Side-chain chemistry at the interface of a minibinder and a PepSY domain

The site on this PepSY domain-containing protein from Cyanophyceae posed a mixed chemical problem. Aromatic and small aliphatic side chains, which favor burial, lay among charged groups and backbone atoms that need polar partners when water is displaced. Structures and outcomes alike were computed rather than measured, with each effect inferred by comparing modelled interfaces.

Target sequence: MSNPSSPTSATSAPEVGTPVDRLSDFVGARAGQAENAIQERGYRFVKADNSSGDAVYSYWQEIDTQYCVVIRTAEGRYDSIIYNGAAGNCQP

Starting binder, 94 residues: DEEVIEVPAEDLDEARGYADDLPEEDGLAATAMYALYLIAKAARRRGETTVTITVNPDTGRSVIRQENSEYRMSRRQARRFLRRLRRFLRRLRR

Modelled complex:
Amino acid sequence: MSNPSSPTSATSAPEVGTPVDRLSDFVGARAGQAENAIQERGYRFVKADNSSGDAVYSYWQEIDTQYCVVIRTAEGRYDSIIYNGAAGNCQP
Amino acid sequence: DEEVIEVPAEDLDEARGYADDLPEEDGLAATAMYALYLIAKAARRRGETTVTITVNPDTGRSVIRQENSEYRMSRRQARRFLRRLRRFLRRLRR
């Protein structure tokens, strides 16, 4: 009996890979310039992963929903901003 | 051959602005400098004080060894990244 029956948060996370509409205007933006604006829109930096060789993936928590967002940076610009599931996927 | 550079994590806070100022043709170096900034930010949250950067420009292999992270670059890109990194660090040291 470990599955909580709370319907409001656990079932409403966007599908993994869904574009984050609130941040879609930052796709193509220089990463150094956009970060302050990302934080101002209610996203908190959690961690980064650069094991893929030519890109860095940064993980951000959407503060009002707790959802996990992943931003791919390549060639100095954000080139993908998508949901990466519920809060547990953004653990440091 | 292989260069190992240890940088105080707090010094990498300025790497974000440095990455933003790099020209368009330096996109891989800009991404690497931004990655250093983010890695240092996460390391400081964990109470860690240094970031170790390992670059081998002769093999086209470059690594940022904080959490088993690795950047792969051509030899030309790795030399450009090293020049950018060294210039950045010199600006901090004055």

The binder's second helix lay across the target's strands and an adjoining helix, flanked by contacts from its first helix and loops. Each step was compared with the parent sequence, the best design up to that point. All mutations were in the binder.

1. Histidine in place of Glu24, in the loop between the first and second helices, made binding less likely by the model. Glutamate had formed salt bridges with the target's Arg30 and Arg77, whereas histidine only hydrogen-bonded to Arg77. A mostly neutral ring was probably a poor substitute for a carboxylate between these positive charges, and Glu24 stayed.

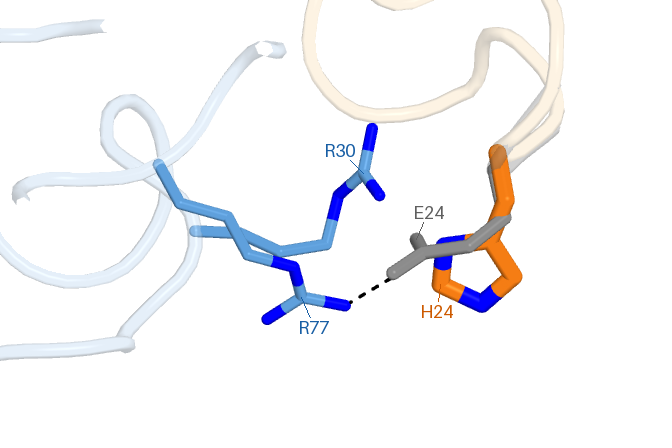
Histidine in place of Glu24 beside the target's Arg30 and Arg77, with the old side chain gray, the new one orange and target residues blue. Only one of the repeated predictions is pictured each time, with dashes for its possible hydrogen bonds; the description keeps to bonds found in a majority of the models.

2. Alanine in place of Leu28, in the second helix, and asparagine in place of Arg72, in a later loop, left the predicted likelihood of binding about the same. Packing on the target's Asp54 and a backbone hydrogen bond to its Gly53 gave way to glancing contacts, while the binder's Tyr71 gained packing on the target's Val56. Neither original side chain appeared essential, but the parent sequence was retained.

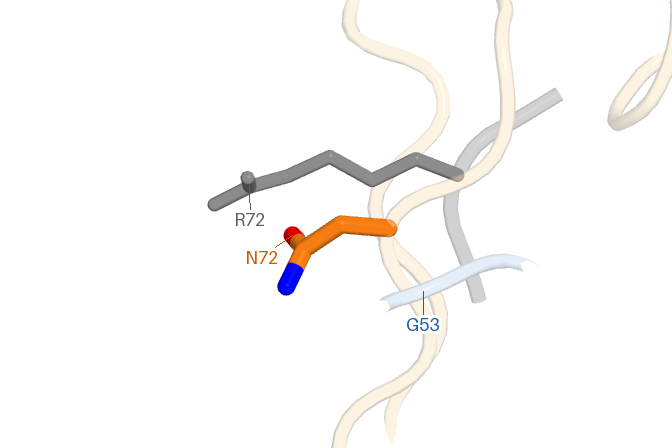
Asparagine in place of Arg72, near the target's Gly53.

3. With aspartate in place of Leu28, arginine in place of Lys41 and proline in place of Arg72, the model judged binding more likely. Arg41, in the second helix, preserved the salt bridge to the target's Glu35 and the packing on Phe45, and its broader guanidinium group added a hydrogen bond to Gln39. Pro72 packed on the target's Gly53, and Asp28 only grazed its Glu75. The individual contributions could not be separated here, and all three mutations entered the parent sequence.

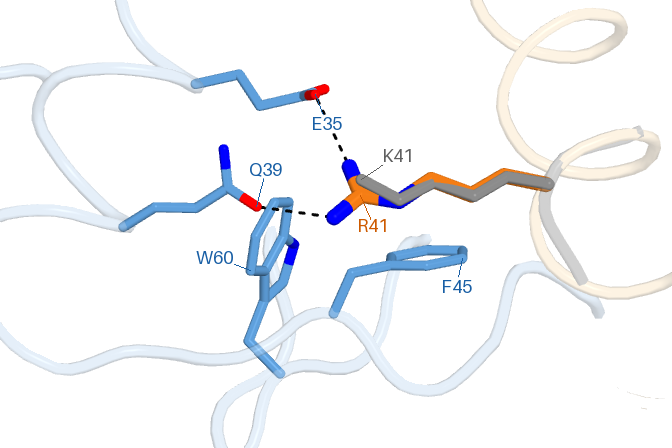
Arginine in place of Lys41, with the target's Glu35, Gln39, Phe45 and Trp60.

4. Glutamine in place of Arg45, further along the second helix, made no appreciable difference to the prediction. Arginine had only brushed the target's Arg44 and Phe45, and glutamine packed on Phe45. The positive charge seemed dispensable, although the mutation was not adopted.

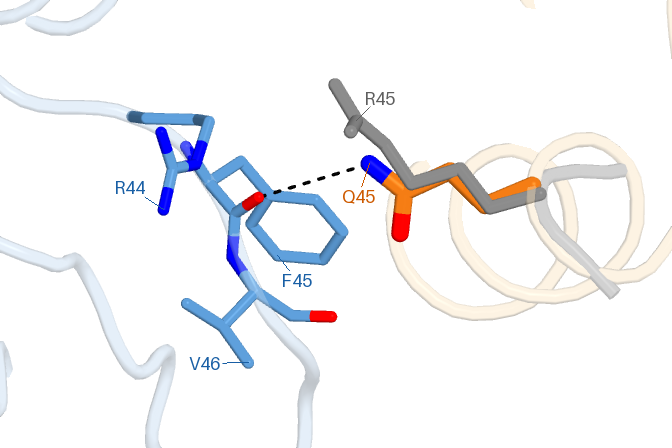
Glutamine in place of Arg45, with the target's Arg44, Phe45 and Val46.

5. Phenylalanine in place of Tyr34, in the second helix, lowered the modelled likelihood of binding. The ring still packed on the target's Ala31 and Thr73, but lost its packing on Tyr78 and the hydrogen bonds to Glu35 and Tyr78. The binder's Thr31 and Arg41 also lost contacts. Since only a hydroxyl had been removed, that group probably anchored the ring among its polar neighbors. Tyrosine was kept.

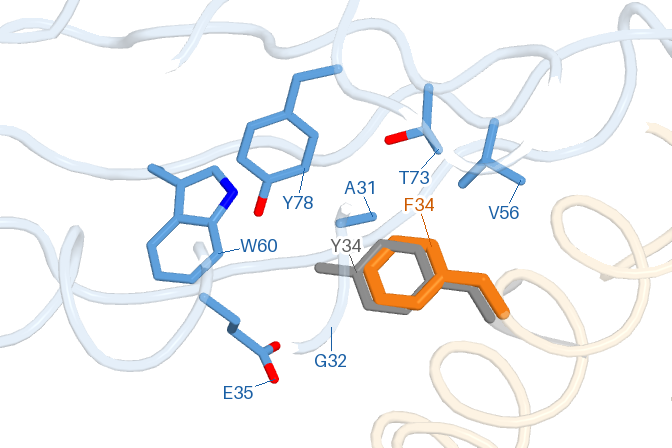
Phenylalanine in place of Tyr34, among target residues including Ala31, Glu35, Thr73 and Tyr78.

6. Leucine in place of Asp20, histidine in place of Tyr37 and arginine in place of Ser69 together left the binder about as likely to bind, by the model. In the first helix, Leu20 traded hydrogen bonds to the backbone of the target's Gly32 and Gln33 for wider packing. His37, in the second helix, preserved the contacts with the target's Glu35, and Arg69, in a loop, hydrogen-bonded to the backbone of its Ala48. However, the binder's Arg16 lost its bonds to the target's Glu35 and Asn36, and Tyr34 its bond to Tyr78. Gains and losses may have cancelled, and the parent sequence stood.

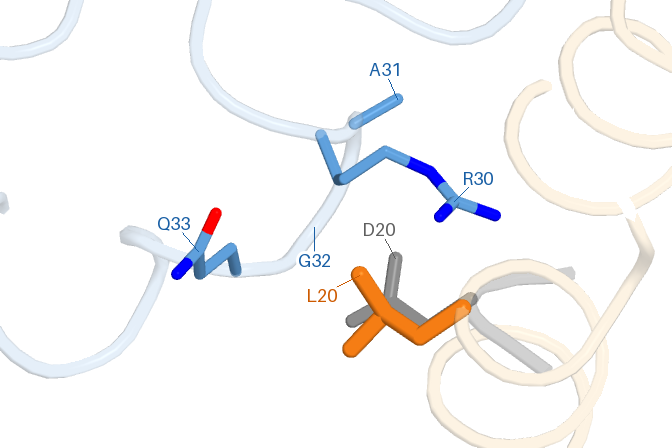
Leucine in place of Asp20, with the target's Arg30, Ala31, Gly32 and Gln33.

7. Lysine in place of Arg16, in the first helix, made the design more likely to bind in the model. It retained the packing on the target's Gly32, the salt bridge with Glu35 and the hydrogen bond to Asn36, and added packing on Glu35. The binder's Arg45 also gained packing on the target's Val46. The slimmer side chain may have fitted the target's helix more closely while supplying the same charge. Lys16 was carried forward.

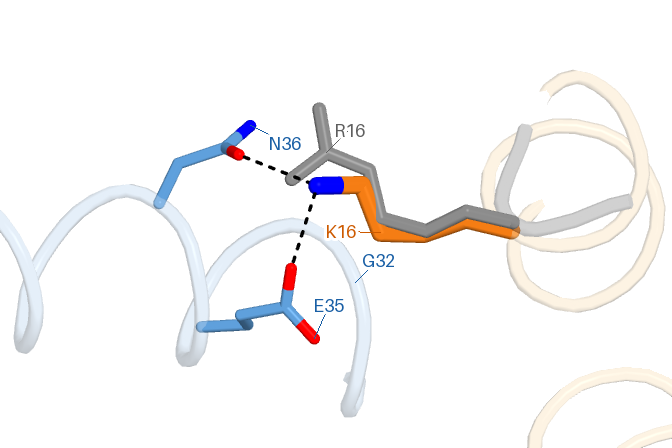
Lysine in place of Arg16, with the target's Gly32, Glu35 and Asn36.

8. Arginine in place of Lys16, arginine in place of Leu38 and leucine in place of Pro72 made predicted binding far less likely. No reliable bound arrangement emerged, so new contacts could not be assigned. Arg16 had been compatible with binding in earlier models, which cast more suspicion on the other mutations. Leu38, in the second helix, had packed on the target's Phe45 and Ala48, where a charge would plausibly be costly to bury. All three mutations were discarded.

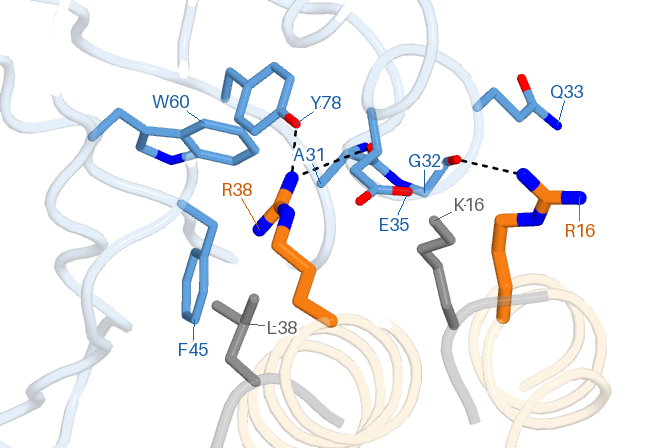
Arginine in place of both Leu38 and Lys16, with target residues including Gly32, Glu35, Phe45 and Trp60.

9. The model's assessment was essentially unchanged by arginine in place of Glu70. This loop position went from skimming the target's Ser51 to a backbone hydrogen bond with its Asn50. Such a bond requires no particular side chain, and the reversed charge found no partner. The parent sequence kept Glu70.

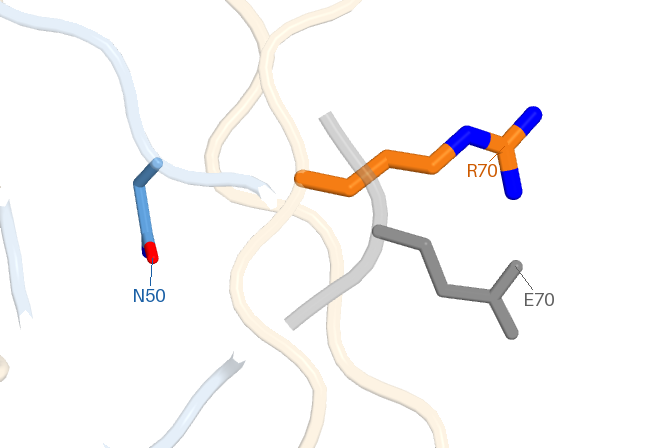
Arginine in place of Glu70, near the target's Asn50.

10. Tyrosine in place of Thr31 and threonine in place of Tyr71 left the binder far less likely to bind, according to the model, which could not place it with confidence. Thr31, in the second helix, had packed on the target's Ala55 and Thr73 and hydrogen-bonded to the backbone of Glu75 and Gly76. A bulky ring may not have fitted that close space, although the loss of Tyr71, which had rested on the target's Gly53, could also have contributed. Neither mutation was kept.

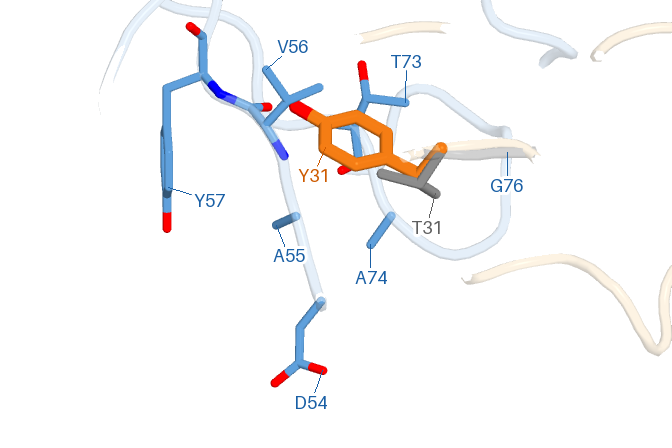
Tyrosine in place of Thr31, laid onto the earlier design's pose, with target residues including Ala55, Val56, Thr73 and Gly76.

11. Tryptophan in place of Arg45 neither raised nor lowered the predicted likelihood of binding appreciably. Arginine had hydrogen-bonded to the backbone of the target's Phe45 and Val46 and packed on Val46, whereas tryptophan made no stable contact. Together with step 4, this suggested that the position contributed little. Arg45 remained.

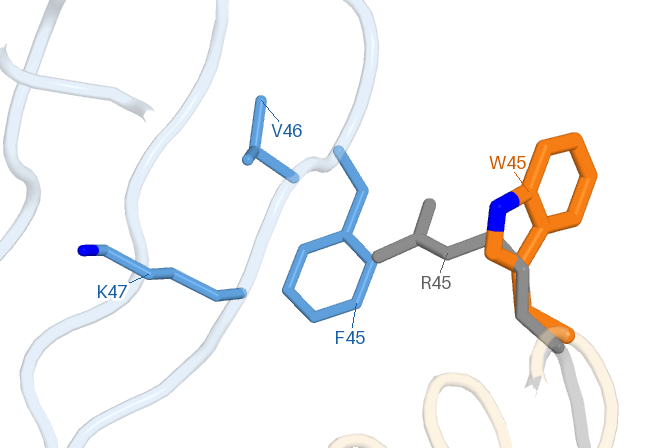
Tryptophan in place of Arg45, with the target's Phe45, Val46 and Lys47.

12. Binding became less likely, by the model, with glutamine in place of Tyr34, phenylalanine in place of Leu38 and alanine in place of Arg45. Gln34 only grazed the target's Ala31 and Gly32, forfeiting the tyrosine's packing and hydrogen bonds. Phe38 extended its packing to the target's Val56 and Ser58, while Ala45 made no lasting contact. Step 5 made the loss of Tyr34 a plausible cause, though it was not isolated here. The parent sequence was unchanged.

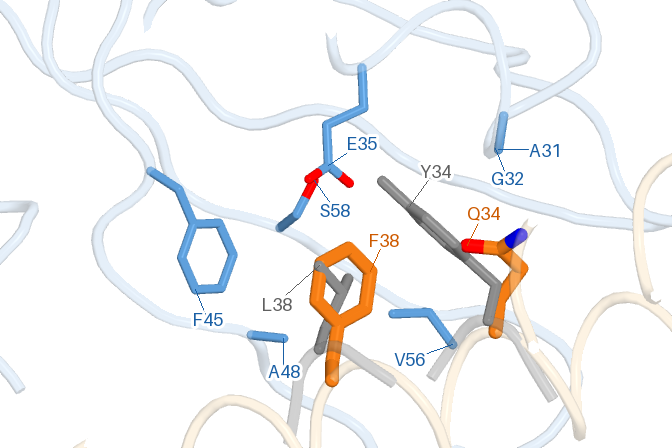
Glutamine in place of Tyr34 and phenylalanine in place of Leu38, with target residues including Ala31, Glu35, Phe45 and Val56.

13. Glutamate in place of Pro8, in the first strand, and aspartate in place of Glu24 raised the modelled likelihood of binding. Position 8 had no steady contact before or after, and Asp24 retained the salt bridges with the target's Arg30 and Arg77. Elsewhere, the binder's Asp20, Thr31 and Tyr71 gained contacts with the target's Arg30, Val56 and Ser52, respectively. The shorter acid may have drawn the partners closer, but an indirect effect of Glu8 could not be excluded. Both mutations were carried forward.

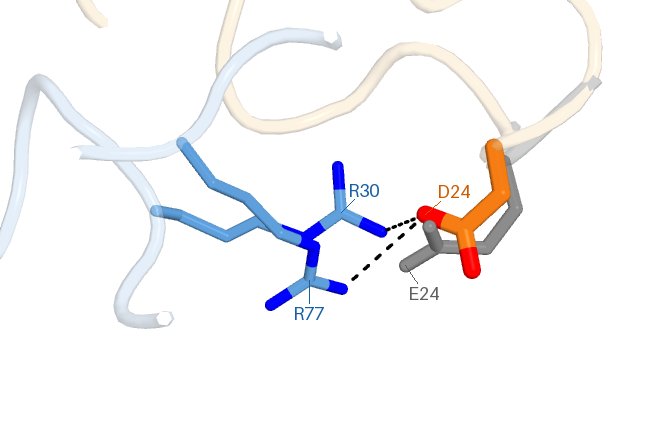
Aspartate in place of Glu24, with the target's Arg30 and Arg77.

14. Arginine in place of Glu70, applied to this new parent sequence, made binding less likely in the model. Arg70 had no persistent contact, and the binder's neighboring Tyr71 lost its packing on the target's Ser51 and Ser52 and its hydrogen bond to the Ser52 backbone. The contrast with step 9 may have arisen because the loop now had more contacts to lose. Glu70 was retained.

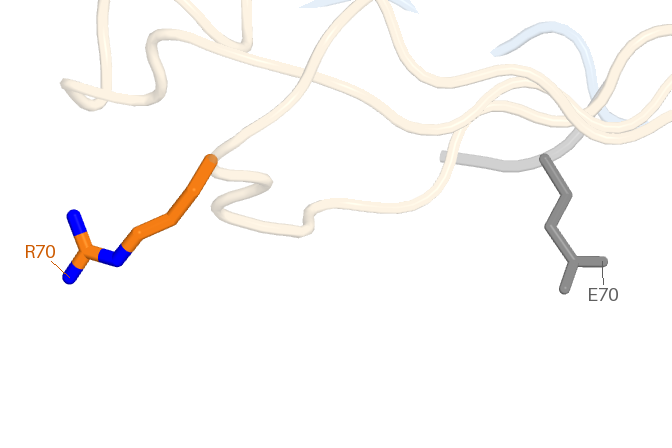
Arginine in place of Glu70, with the old binder laid onto the new pose and no target residue near enough to be drawn.

15. Glutamine in place of Leu38 and glutamate in place of Pro72 sharply reduced the predicted likelihood of binding. Gln38 still packed on the target's Phe45 and Ala48, but brought a polar amide to a nonpolar patch. Glu72 lost the proline's packing on the target's Ser52 and its backbone hydrogen bond with Gly53, and the binder's Lys16, Thr31 and Tyr34 each lost some packing. Poor burial of the amide or a looser loop could have been responsible, and both mutations were dropped.

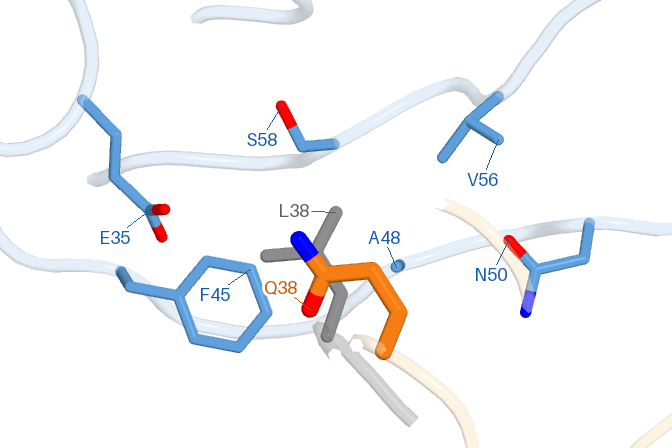
Glutamine in place of Leu38, with target residues including Phe45, Ala48 and Val56.

16. Leucine in place of Asp28 restored the starting residue and made the binder less likely to bind, by the model. Both side chains merely grazed the target, so their own contacts did not explain the result. The binder's Tyr71 again lost its hold on the target's Ser52, suggesting an indirect effect on that loop. Asp28 stayed.

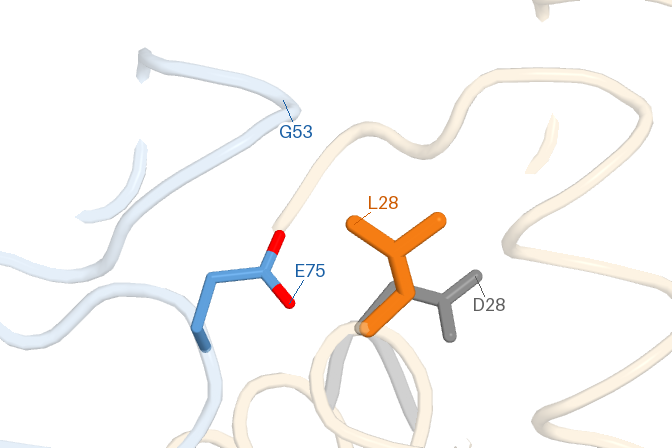
Leucine in place of Asp28, with the target's Gly53 and Glu75.

17. With tyrosine in place of both Gly27 and Leu38, the model found binding far less likely. Gly27, early in the second helix, had shared a backbone hydrogen bond with the target's Gly76, which tyrosine exchanged for packing on Glu75. Tyr38 spread onto the target's Val56 and Ser58, but the binder's Thr31 lost its packing on the target's Ala55 and Val56. Either ring, or both, may have wedged the helix away from the surface, and neither was kept.

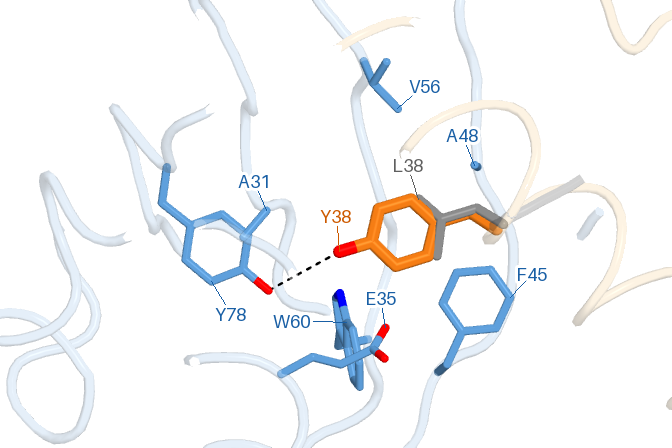
Tyrosine in place of Leu38, with target residues including Phe45, Ala48, Val56 and Trp60.

The best design came from step 13 and carried Glu8, Lys16, Asp24, Asp28, Arg41 and Pro72. Its interface was modelled with confidence, and it was predicted to be far more likely to bind than the starting design.

Final sequence: DEEVIEVEAEDLDEAKGYADDLPDEDGDAATAMYALYLIARAARRRGETTVTITVNPDTGRSVIRQENSEYPMSRRQARRFLRRLRRFLRRLRR

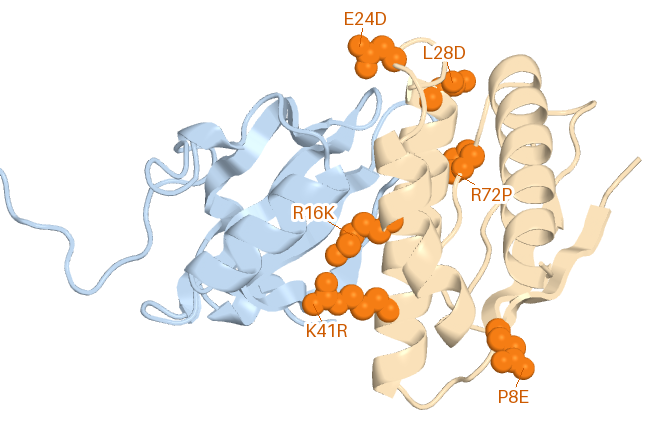
The whole final complex, with the target pale blue, the binder pale orange and the side chains that differ from the start shown as orange spheres.

The predictions favored a closely seated second helix. Its core comprised glycine at 27 and threonine at 31 against the target's Glu75 and Gly76 loop, tyrosine at 34 with its hydroxyl near the target's Glu35 and Tyr78, and leucine at 38 on the target's Phe45 and Ala48. Tyr34 had the most direct support, since the other three were only ever changed alongside further mutations.

Around this core, the model favored complementary charges: lysine at 16 and arginine at 41 for the target's Glu35, and an acid at 24 for its Arg30 and Arg77. The binder's Tyr71 and Pro72 covered the target's Ser51 to Gly53 loop, a contact apparently helped by keeping Asp28 and Glu70, while position 45 tolerated varied side chains. The changes to avoid, by these predictions, were removal of the Tyr34 hydroxyl or the charge at 24 and, less certainly, bulky rings at 27 or 31 and polar or larger side chains at 38.